# Nanobody substitutions against mycobactin synthase protein K

Target, mycobactin synthase protein K: MIGSWHGTDGGYLELYWAAKDLISHYYDADPYDLGLHAAIADLSKVNRGFGPLLLPRIVASVFANEPRCRRIMFDPDHRNTATRRLCEWAGCKFLGEHDTTNRRMALYALEAPTTAA

Starting nanobody, numbered sequentially: QVQLVESGGGLVQAGDSLTLSCAASGRTDIIRRIGWFRQHPGKEREFVASIDLFFGTLYYADSVKGRFTISRDDVKNMVYLQMNSLKPEDTAVYYCAAGTRKGDGRTTDEYDYWGQGTQVTVSS

Modelled complex:
Amino acid sequence: MIGSWHGTDGGYLELYWAAKDLISHYYDADPYDLGLHAAIADLSKVNRGFGPLLLPRIVASVFANEPRCRRIMFDPDHRNTATRRLCEWAGCKFLGEHDTTNRRMALYALEAPTTAA
Amino acid sequence: QVQLVESGGGLVQAGDSLTLSCAASGRTDIIRRIGWFRQHPGKEREFVASIDLFFGTLYYADSVKGRFTISRDDVKNMVYLQMNSLKPEDTAVYYCAAGTRKGDGRTTDEYDYWGQGTQVTVSS
């Protein structure tokens, strides 16, 4: 685990090395892939409207602070439709649903934007 | 369903500045990209600028680089086109458009929702 953060609204973020996590058994993990867990009471509230305010800012910060990271991984519970819709809106690649030892997850990868634009 | 309304068009002199606004309403949660296009009399719509609302990446047509700036206000669901150093060649109807998919947003077929347009006229 690289770090965790607590918001004043009861939100929670956790950043970790995906290659050292259980999820690495379900896809071809790169050593610098990062995983992001968000336990925000309502992530949809902070990402509502025209442009989600929180998730894009977090993603941009992660990519800026770890240039070797080319992908951010999300593994919501398969029933977490709100988070899955956010992943789809963000343009994540869907890597399937997988049964782990303690839950069924939907695995998503968000690739860093190309620098050759 | 997404509705877009452009505003801020008008008649200005060459060298003047003008700011266009695009107000989005309806299903704004599905919008990934906002683009500006313009249509000269008798011509097809041409790309002006676009913004990716997730990564914030900005794209400009070569003819407007350095003079036009696209920006956003997430609280108001507004996208702006700041047009500086206007030329008579910039005279056109300006449209904002919204797309729901990734891409650089340079072509009209990338956009599913269109505003009604606002006239910009630049006199010499």
């Amino acid at each position: 685990m690289i770090g965790s953060w607590h918001g004043t609204d009861g939100g929670y973020l956790e950043l970790y090395w995906a290659a050292k996590d259980l999820i690495s058994h379900y896809y071809d993990a790169d050593p610098y892939d990062l995983g992001l867990h968000a336990a925000i009471a309502d992530l949809s509230k902070v990402n509502r409207g025209f442009g989600p305010l929180l998730l894009p800012r977090i993603v941009a910060s992660v990519f800026a602070n770890e240039p070797r990271c080319r992908r951010i991984m999300f593994d919501p519970d398969h029933r977490n439709t709100a988070t899955r819709r956010l992943c789809e809106w963000a343009g994540c690649k869907f890597l399937g649903e997988h049964d782990t030892t303690n839950r069924r997850m939907a695995l998503y990868a968000l690739e860093a934007p190309t620098t050759a634009a | 369903q997404v509705q877009l309304v452009e505003s801020g068009g008008g008649l200005v002199q060459a060298g003047d500045s003008l700011t266009l606004s695009c107000a989005a309403s309806g299903r704004t949660d599905i919008i990934r990209r906002i683009g500006w296009f313009r249509q000269h009399p008798g011509k097809e719509r041409e790309f002006v600028a676009s913004i990716d609302l997730f990564f914030g990446t900005l794209y400009y047509a070569d003819s407007v680089k350095g003079r036009f700036t696209i920006s956003r206000d997430d609280v108001k669901n507004m996208v702006y086109l700041q047009m500086n150093s206007l030329k008579p060649e910039d005279t056109a109807v300006y449209y904002c458009a919204a797309g729901t998919r990734k891409g650089d947003g340079r072509t009209t077929d990338e956009y599913d929702y269109w505003g009604q347009g606002t006239q910009v006229t630049v006199s010499s």

All structures and binding outcomes here are computational predictions, and none has been measured.

## 1. Phe55Trp/Arg101Lys/Asp104Thr/Thr108Ala

Binder Phe55, in CDR2, touches target Val59 and Pro113, while the three CDR3 residues make no lasting contact. The set is predicted to be beneficial and becomes the template for the next step. Trp55 additionally reaches target Phe63 and Leu110. Its broader ring plausibly covers this hydrophobic patch better, although the CDR3 substitutions could contribute indirectly.

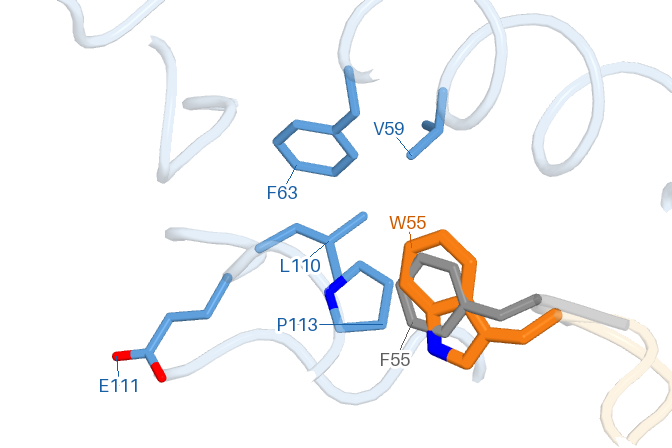
Phe55Trp near target Val59, Phe63, Leu110 and Pro113, with the old side chain gray, the new one orange and the target blue. Throughout, dashed lines are the polar contacts of just the one model drawn; the text goes by what most predictions agree on, which may be fewer bonds.

## 2. Asp29Leu/Phe54Leu

In CDR1, Asp29 grazes target Asn47, Gly49, Gly51 and Trp89. In CDR2, Phe54 covers target Leu55, Pro56, Val59, Trp89, Ala90 and Leu110. This variant is predicted to bind better and is carried forward. Leu29 settles against target Asn47 and Gly51, while Leu54 retains only Pro56, Trp89 and Ala90. Binder Lys102 loses its hydrogen bond to target Gly91. Fit may matter more here than the extent of contact.

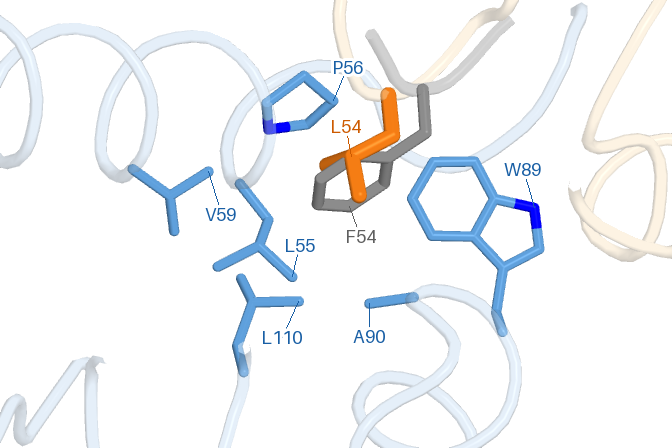
Phe54Leu among target Pro56, Val59, Trp89 and Ala90.

## 3. Leu54Val/Lys102Gln

Leu54 rests on target Pro56, Trp89 and Ala90, and Lys102 in CDR3 skims target Gly91. The pair is predicted to be very damaging, so the template stays. No reliable binding pose emerges. The shorter, beta-branched valine may fill leucine's space poorly, though its effect is not isolated.

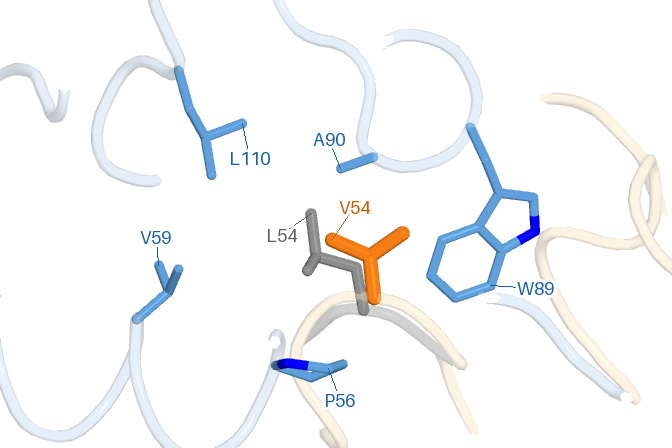
Leu54Val beside target Pro56, Trp89 and Ala90.

## 4. Leu29Asn/Ile30Leu/Ile31Arg/Leu53Asp

Leu29 contacts target Asn47 and Gly51, and Ile30 brushes target Trp89. Binder Ile31 and Leu53 both lie against target Phe50, with the Ile31 backbone also hydrogen bonding to Trp89. These substitutions are predicted to be strongly deleterious and are dropped. The nanobody cannot be placed with confidence, possibly because two charged groups now replace hydrophobic neighbours of the Phe50 ring.

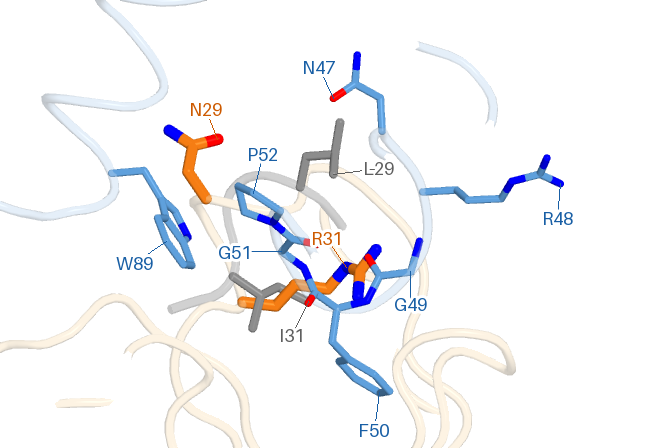
Leu29Asn and Ile31Arg overlaid on the template's pose, near target Asn47, Phe50, Gly51 and Trp89.

## 5. Leu53Val/Lys102Ile

Binder Leu53 touches target Phe50, and Lys102 only just reaches target Gly91. The change is predicted to be roughly neutral and is not adopted. Val53 meets target Phe50 and Trp89, and Ile102 leans on Gly91. Framework Asp74 gains hydrogen bonds to the target backbone at Gly49 and Phe50, while binder Arg32 loses its bond to target Ala90. The gains and losses may cancel.

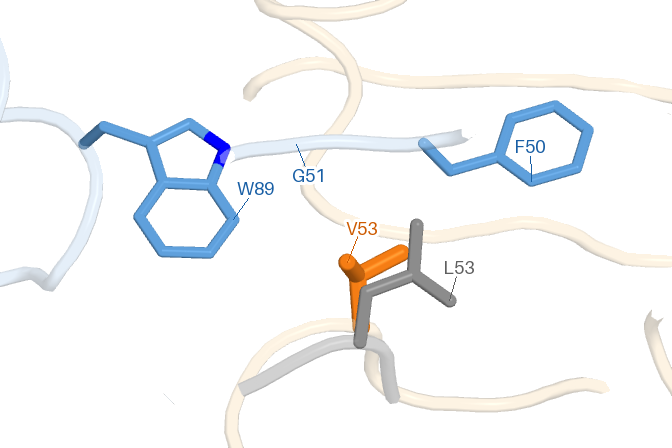
Leu53Val next to target Phe50, Gly51 and Trp89.

## 6. Leu54Phe/Trp55Phe

Leu54 sits against target Pro56, Trp89 and Ala90, while Trp55 spans target Val59, Phe63, Leu110 and Pro113. The variant is predicted to bind far worse and is discarded. It has no dependable pose. This supports keeping Leu54 and Trp55 together, but contacts do not explain the severity, since the starting design docks with both phenylalanines.

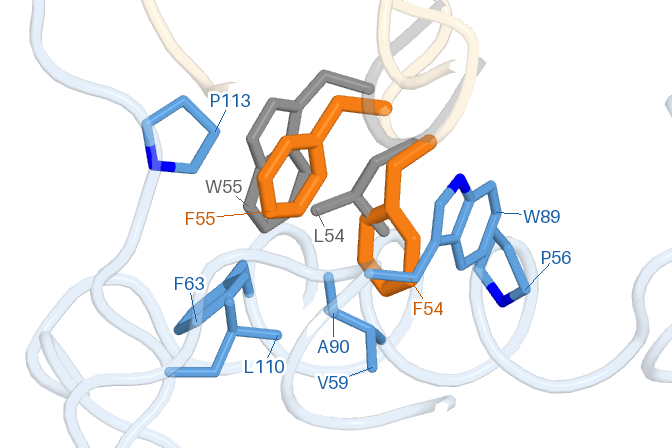
Leu54Phe and Trp55Phe with target Pro56, Phe63, Trp89 and Pro113.

## 7. Leu29Asp/Leu53Phe

Leu29 lies along target Asn47 and Gly51, and binder Leu53 adjoins target Phe50. The combination is predicted to be advantageous and becomes the template. Asp29 now touches target Val46, and Phe53 keeps the Phe50 contact. Binder Asp74 gains a backbone-to-backbone hydrogen bond with target Gly49, binder Asn77 eases off that glycine, and Lys102 closes on target Gly91. Pairing two aromatic rings may seat the target loop better, though neither substitution is tested alone.

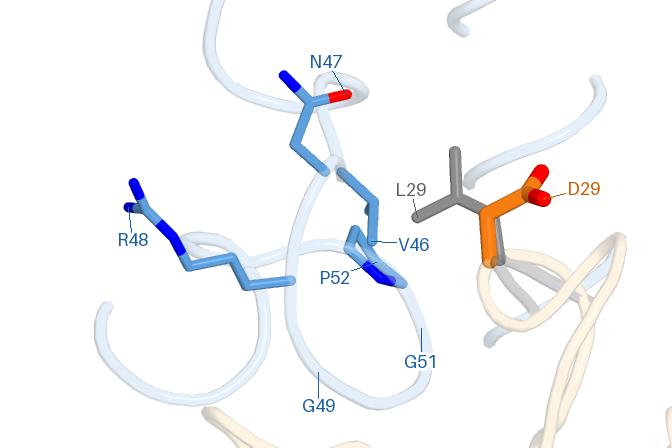
Leu29Asp beside target Val46, Asn47 and Gly51.

## 8. Asp29Asn/Ile31Val/Arg32Leu/Ile34Val

Within CDR1, Asp29 touches target Val46, both isoleucines contact target Phe50, and Arg32 hydrogen bonds to the target backbone at Trp89 and Ala90. The set is predicted to be very harmful and is not kept. No convincing complex forms. Leucine cannot make arginine's side-chain hydrogen bonds, and the smaller valines may leave gaps around Phe50.

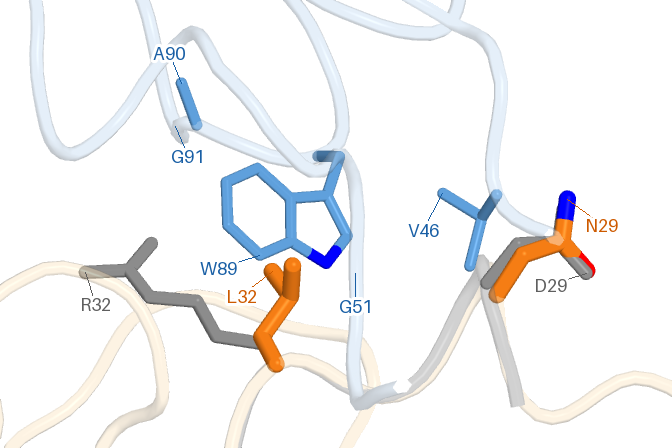
Arg32Leu and Asp29Asn overlaid on the template's pose, near target Val46, Trp89 and Ala90.

## 9. Phe53Ile/Leu54Phe

Phe53 contacts target Phe50, and Leu54 contacts target Pro56, Trp89 and Ala90. Much worse binding is predicted, leaving the template unchanged. Ile53 touches Phe50 and Trp89, Phe54 adds target Leu55 and Leu110, and Lys102 hydrogen bonds to target Gly91. However, binder Asp74 and Asn77 lose their bonds to target Gly49. The new side chains may shift the framework away from that loop.

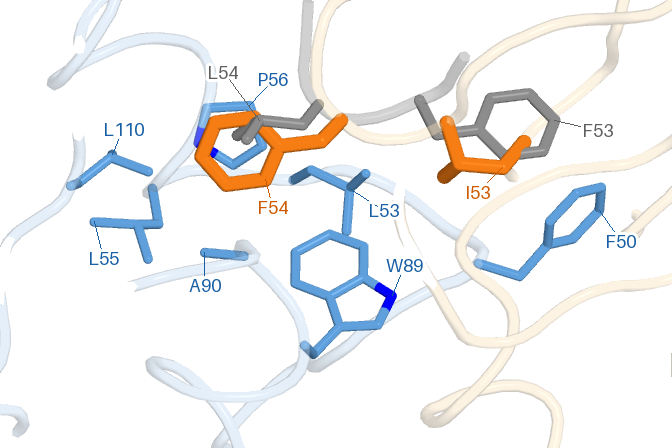
Leu54Phe and Phe53Ile among target Phe50, Leu55, Pro56 and Trp89.

## 10. Thr28Tyr/Asp29Glu/Ile30Val/Ile34Tyr

Thr28 hydrogen bonds to the target backbone at Gly49 and Gly51. Asp29 meets target Val46, Ile30 grazes target Trp89, and Ile34 borders target Phe50. This CDR1 variant is predicted to bind far worse and is set aside. Its placement is uncertain. Two bulky tyrosines could crowd the Phe50 loop and disrupt the bonds threonine makes.

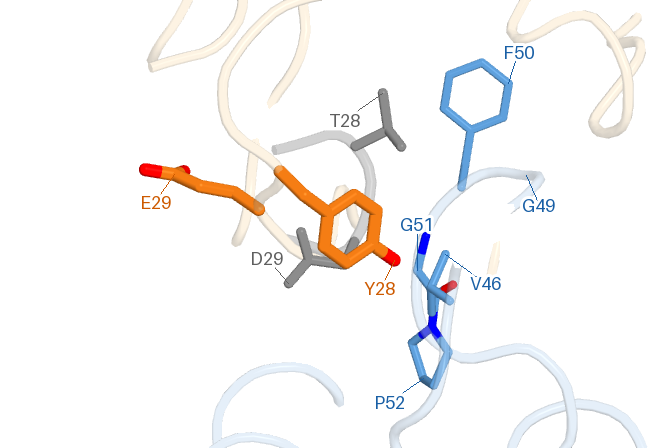
Asp29Glu and Thr28Tyr overlaid on the template's pose, near target Val46, Gly49 and Gly51.

## 11. Phe53Asn/Leu54Ile

Phe53 flanks target Phe50, while Leu54 fits against target Pro56, Trp89 and Ala90. Predicted to be severely damaging, the pair is dropped. There is no trustworthy pose to inspect, but asparagine removes hydrophobic surface, and isoleucine's branching may suit the site less well than leucine's.

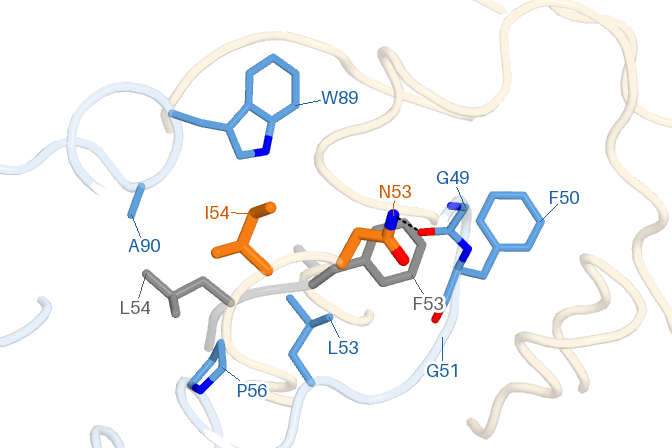
Leu54Ile and Phe53Asn with target Phe50, Pro56, Trp89 and Ala90.

## 12. Ile34Met/Trp55Phe

Ile34 touches target Phe50, and Trp55 covers target Val59, Phe63, Leu110 and Pro113. These substitutions are predicted to be harmful, so the template stands. Met34 makes no stable contact, and Phe55 misses Leu110, which binder Leu54 picks up. Binder Thr28 and Asp74 lose hydrogen bonds to target Gly49, although Lys102 gains one to target Gly91. Looser packing at either hydrophobic site could be responsible.

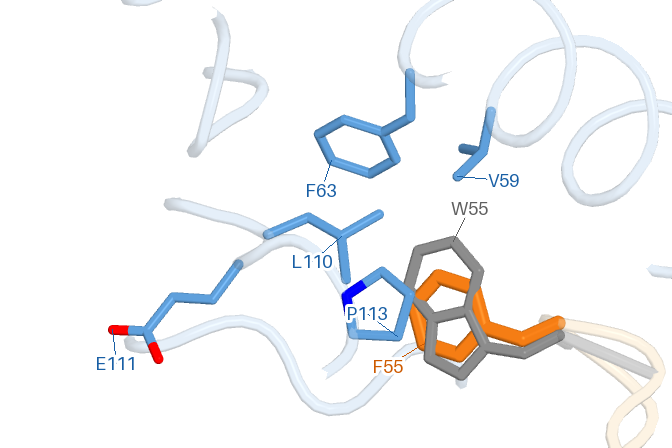
Trp55Phe near target Val59, Phe63, Leu110 and Pro113.

## 13. Ile31Leu/Leu54Val

Ile31 contacts target Phe50 and bonds through its backbone to target Trp89, which Leu54 touches along with Pro56 and Ala90. The change is predicted to be highly deleterious and is rejected. As in step 3, a variant carrying Val54 has no reliable pose, which casts suspicion on valine without clearing Leu31.

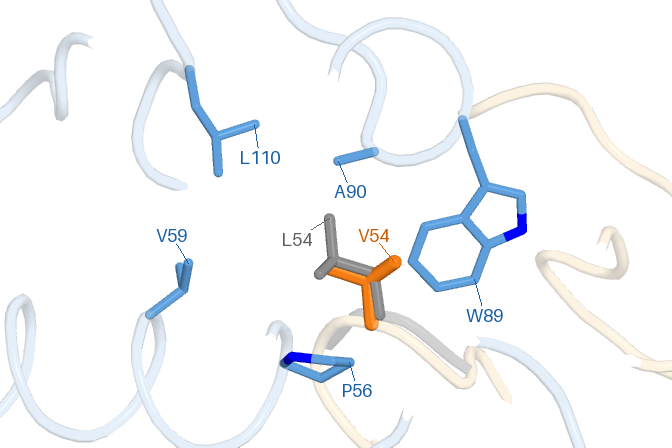
Leu54Val facing target Pro56, Trp89 and Ala90.

## 14. Ile31Asn/Tyr59Val

Ile31 lies against target Phe50, whereas Tyr59 in CDR2 has no persistent target contact. The variant is predicted to bind much worse and is not retained. Its binding mode is unresolved. A polar amide beside Phe50 is the likelier cause, although Tyr59 might support the nanobody's own structure.

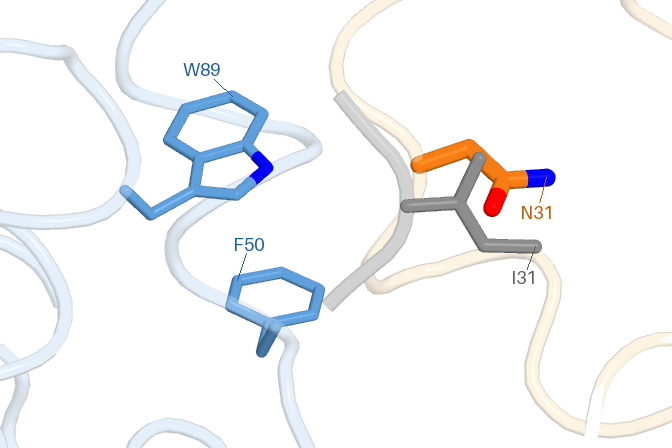
Ile31Asn beside target Phe50 and Trp89.

## 15. Ile30Phe/Arg32His/Ile34Val/Phe53Gly

Ile30 skims target Trp89, Arg32 bonds to the target backbone at Trp89 and Ala90, and Ile34 and Phe53 border target Phe50. Together the substitutions are predicted to be very damaging, and the template is kept. No clear pose results. Glycine and valine probably leave Phe50 less covered, and histidine may lack the reach for arginine's bonds.

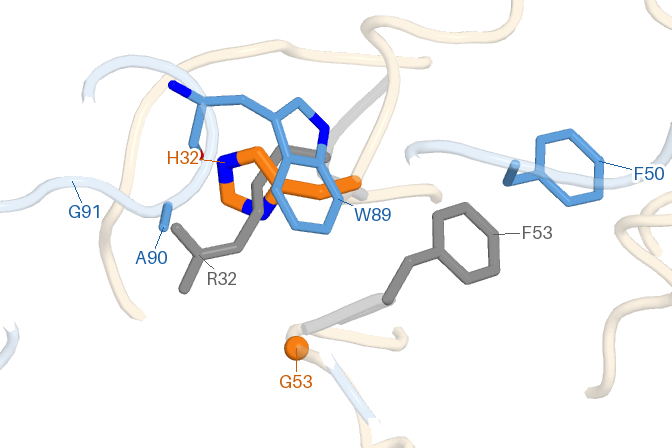
Arg32His and Phe53Gly overlaid on the template's pose, near target Phe50, Trp89 and Ala90.

## 16. Leu54Phe/Trp55Tyr/Lys101Arg/Lys102Ala

Leu54 meets target Pro56, Trp89 and Ala90, and Trp55 spans target Val59, Phe63, Leu110 and Pro113. Lys102 touches target Gly91, while Lys101 has no regular partner. The set is predicted to be strongly deleterious and is discarded. Phe54 adds target Leu55 and Val59, but Tyr55 keeps only Pro113. Ala102 hardly reaches Gly91, and binder Ile34 loses target Phe50. The ring at 54 may displace its neighbours, and tyrosine's hydroxyl may suit the nonpolar patch poorly.

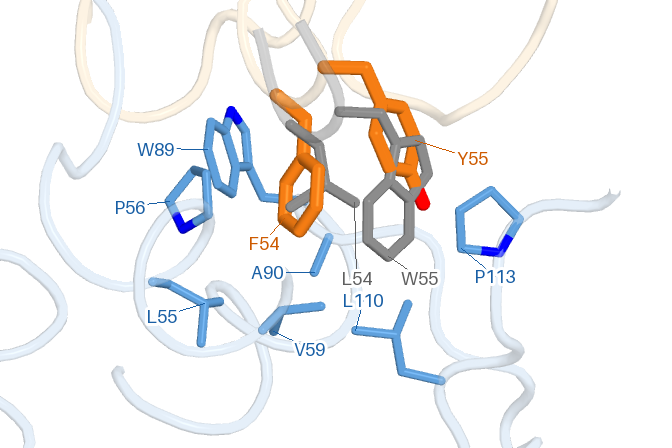
Leu54Phe and Trp55Tyr among target Pro56, Val59, Trp89 and Pro113.

## The final design and what the target wants

The best design is the template from step 7: QVQLVESGGGLVQAGDSLTLSCAASGRTDIIRRIGWFRQHPGKEREFVASIDFLWGTLYYADSVKGRFTISRDDVKNMVYLQMNSLKPEDTAVYYCAAGTKKGTGRTADEYDYWGQGTQVTVSS

It carries Leu53Phe/Phe54Leu/Phe55Trp/Arg101Lys/Asp104Thr/Thr108Ala, with position 29 back at aspartate. It is predicted to bind far better than the starting nanobody, with moderate confidence in the modelled interface.

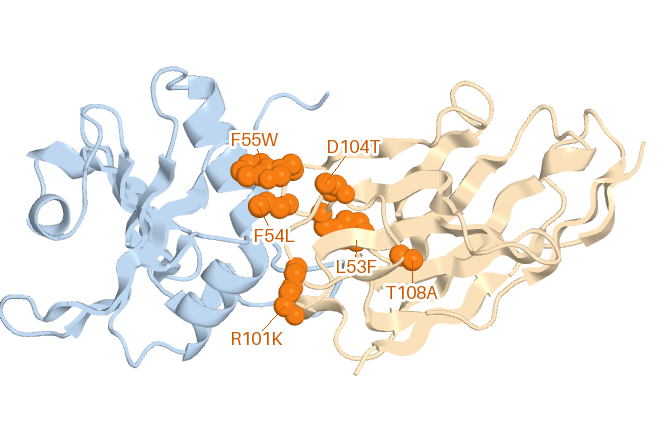
The final complex, with the target pale blue, the binder pale orange and the side chains that differ from the start as orange spheres.

The predictions favor a hydrophobic pocket around target Phe50, built from binder Ala24, Ile31, Ile34, Phe53 and Val79. Position 53 accepts more than one nonpolar side chain. Around this pocket, binder Thr28, Asp74 and Asn77 hydrogen bond to the target loop's backbone, and Arg32 reaches the backbone of target Trp89 and Ala90. On the neighbouring surface, the predictions favor leucine at binder position 54 and tryptophan at 55, whose broad ring spans target Val59, Phe63, Leu110 and Pro113.

Because substitutions always come in groups, the warnings are inferences. The predictions disfavor polar or charged residues at binder positions 31 and 53, replacing Arg32 or Ile34, beta-branched or aromatic residues at 54, and smaller rings at 55.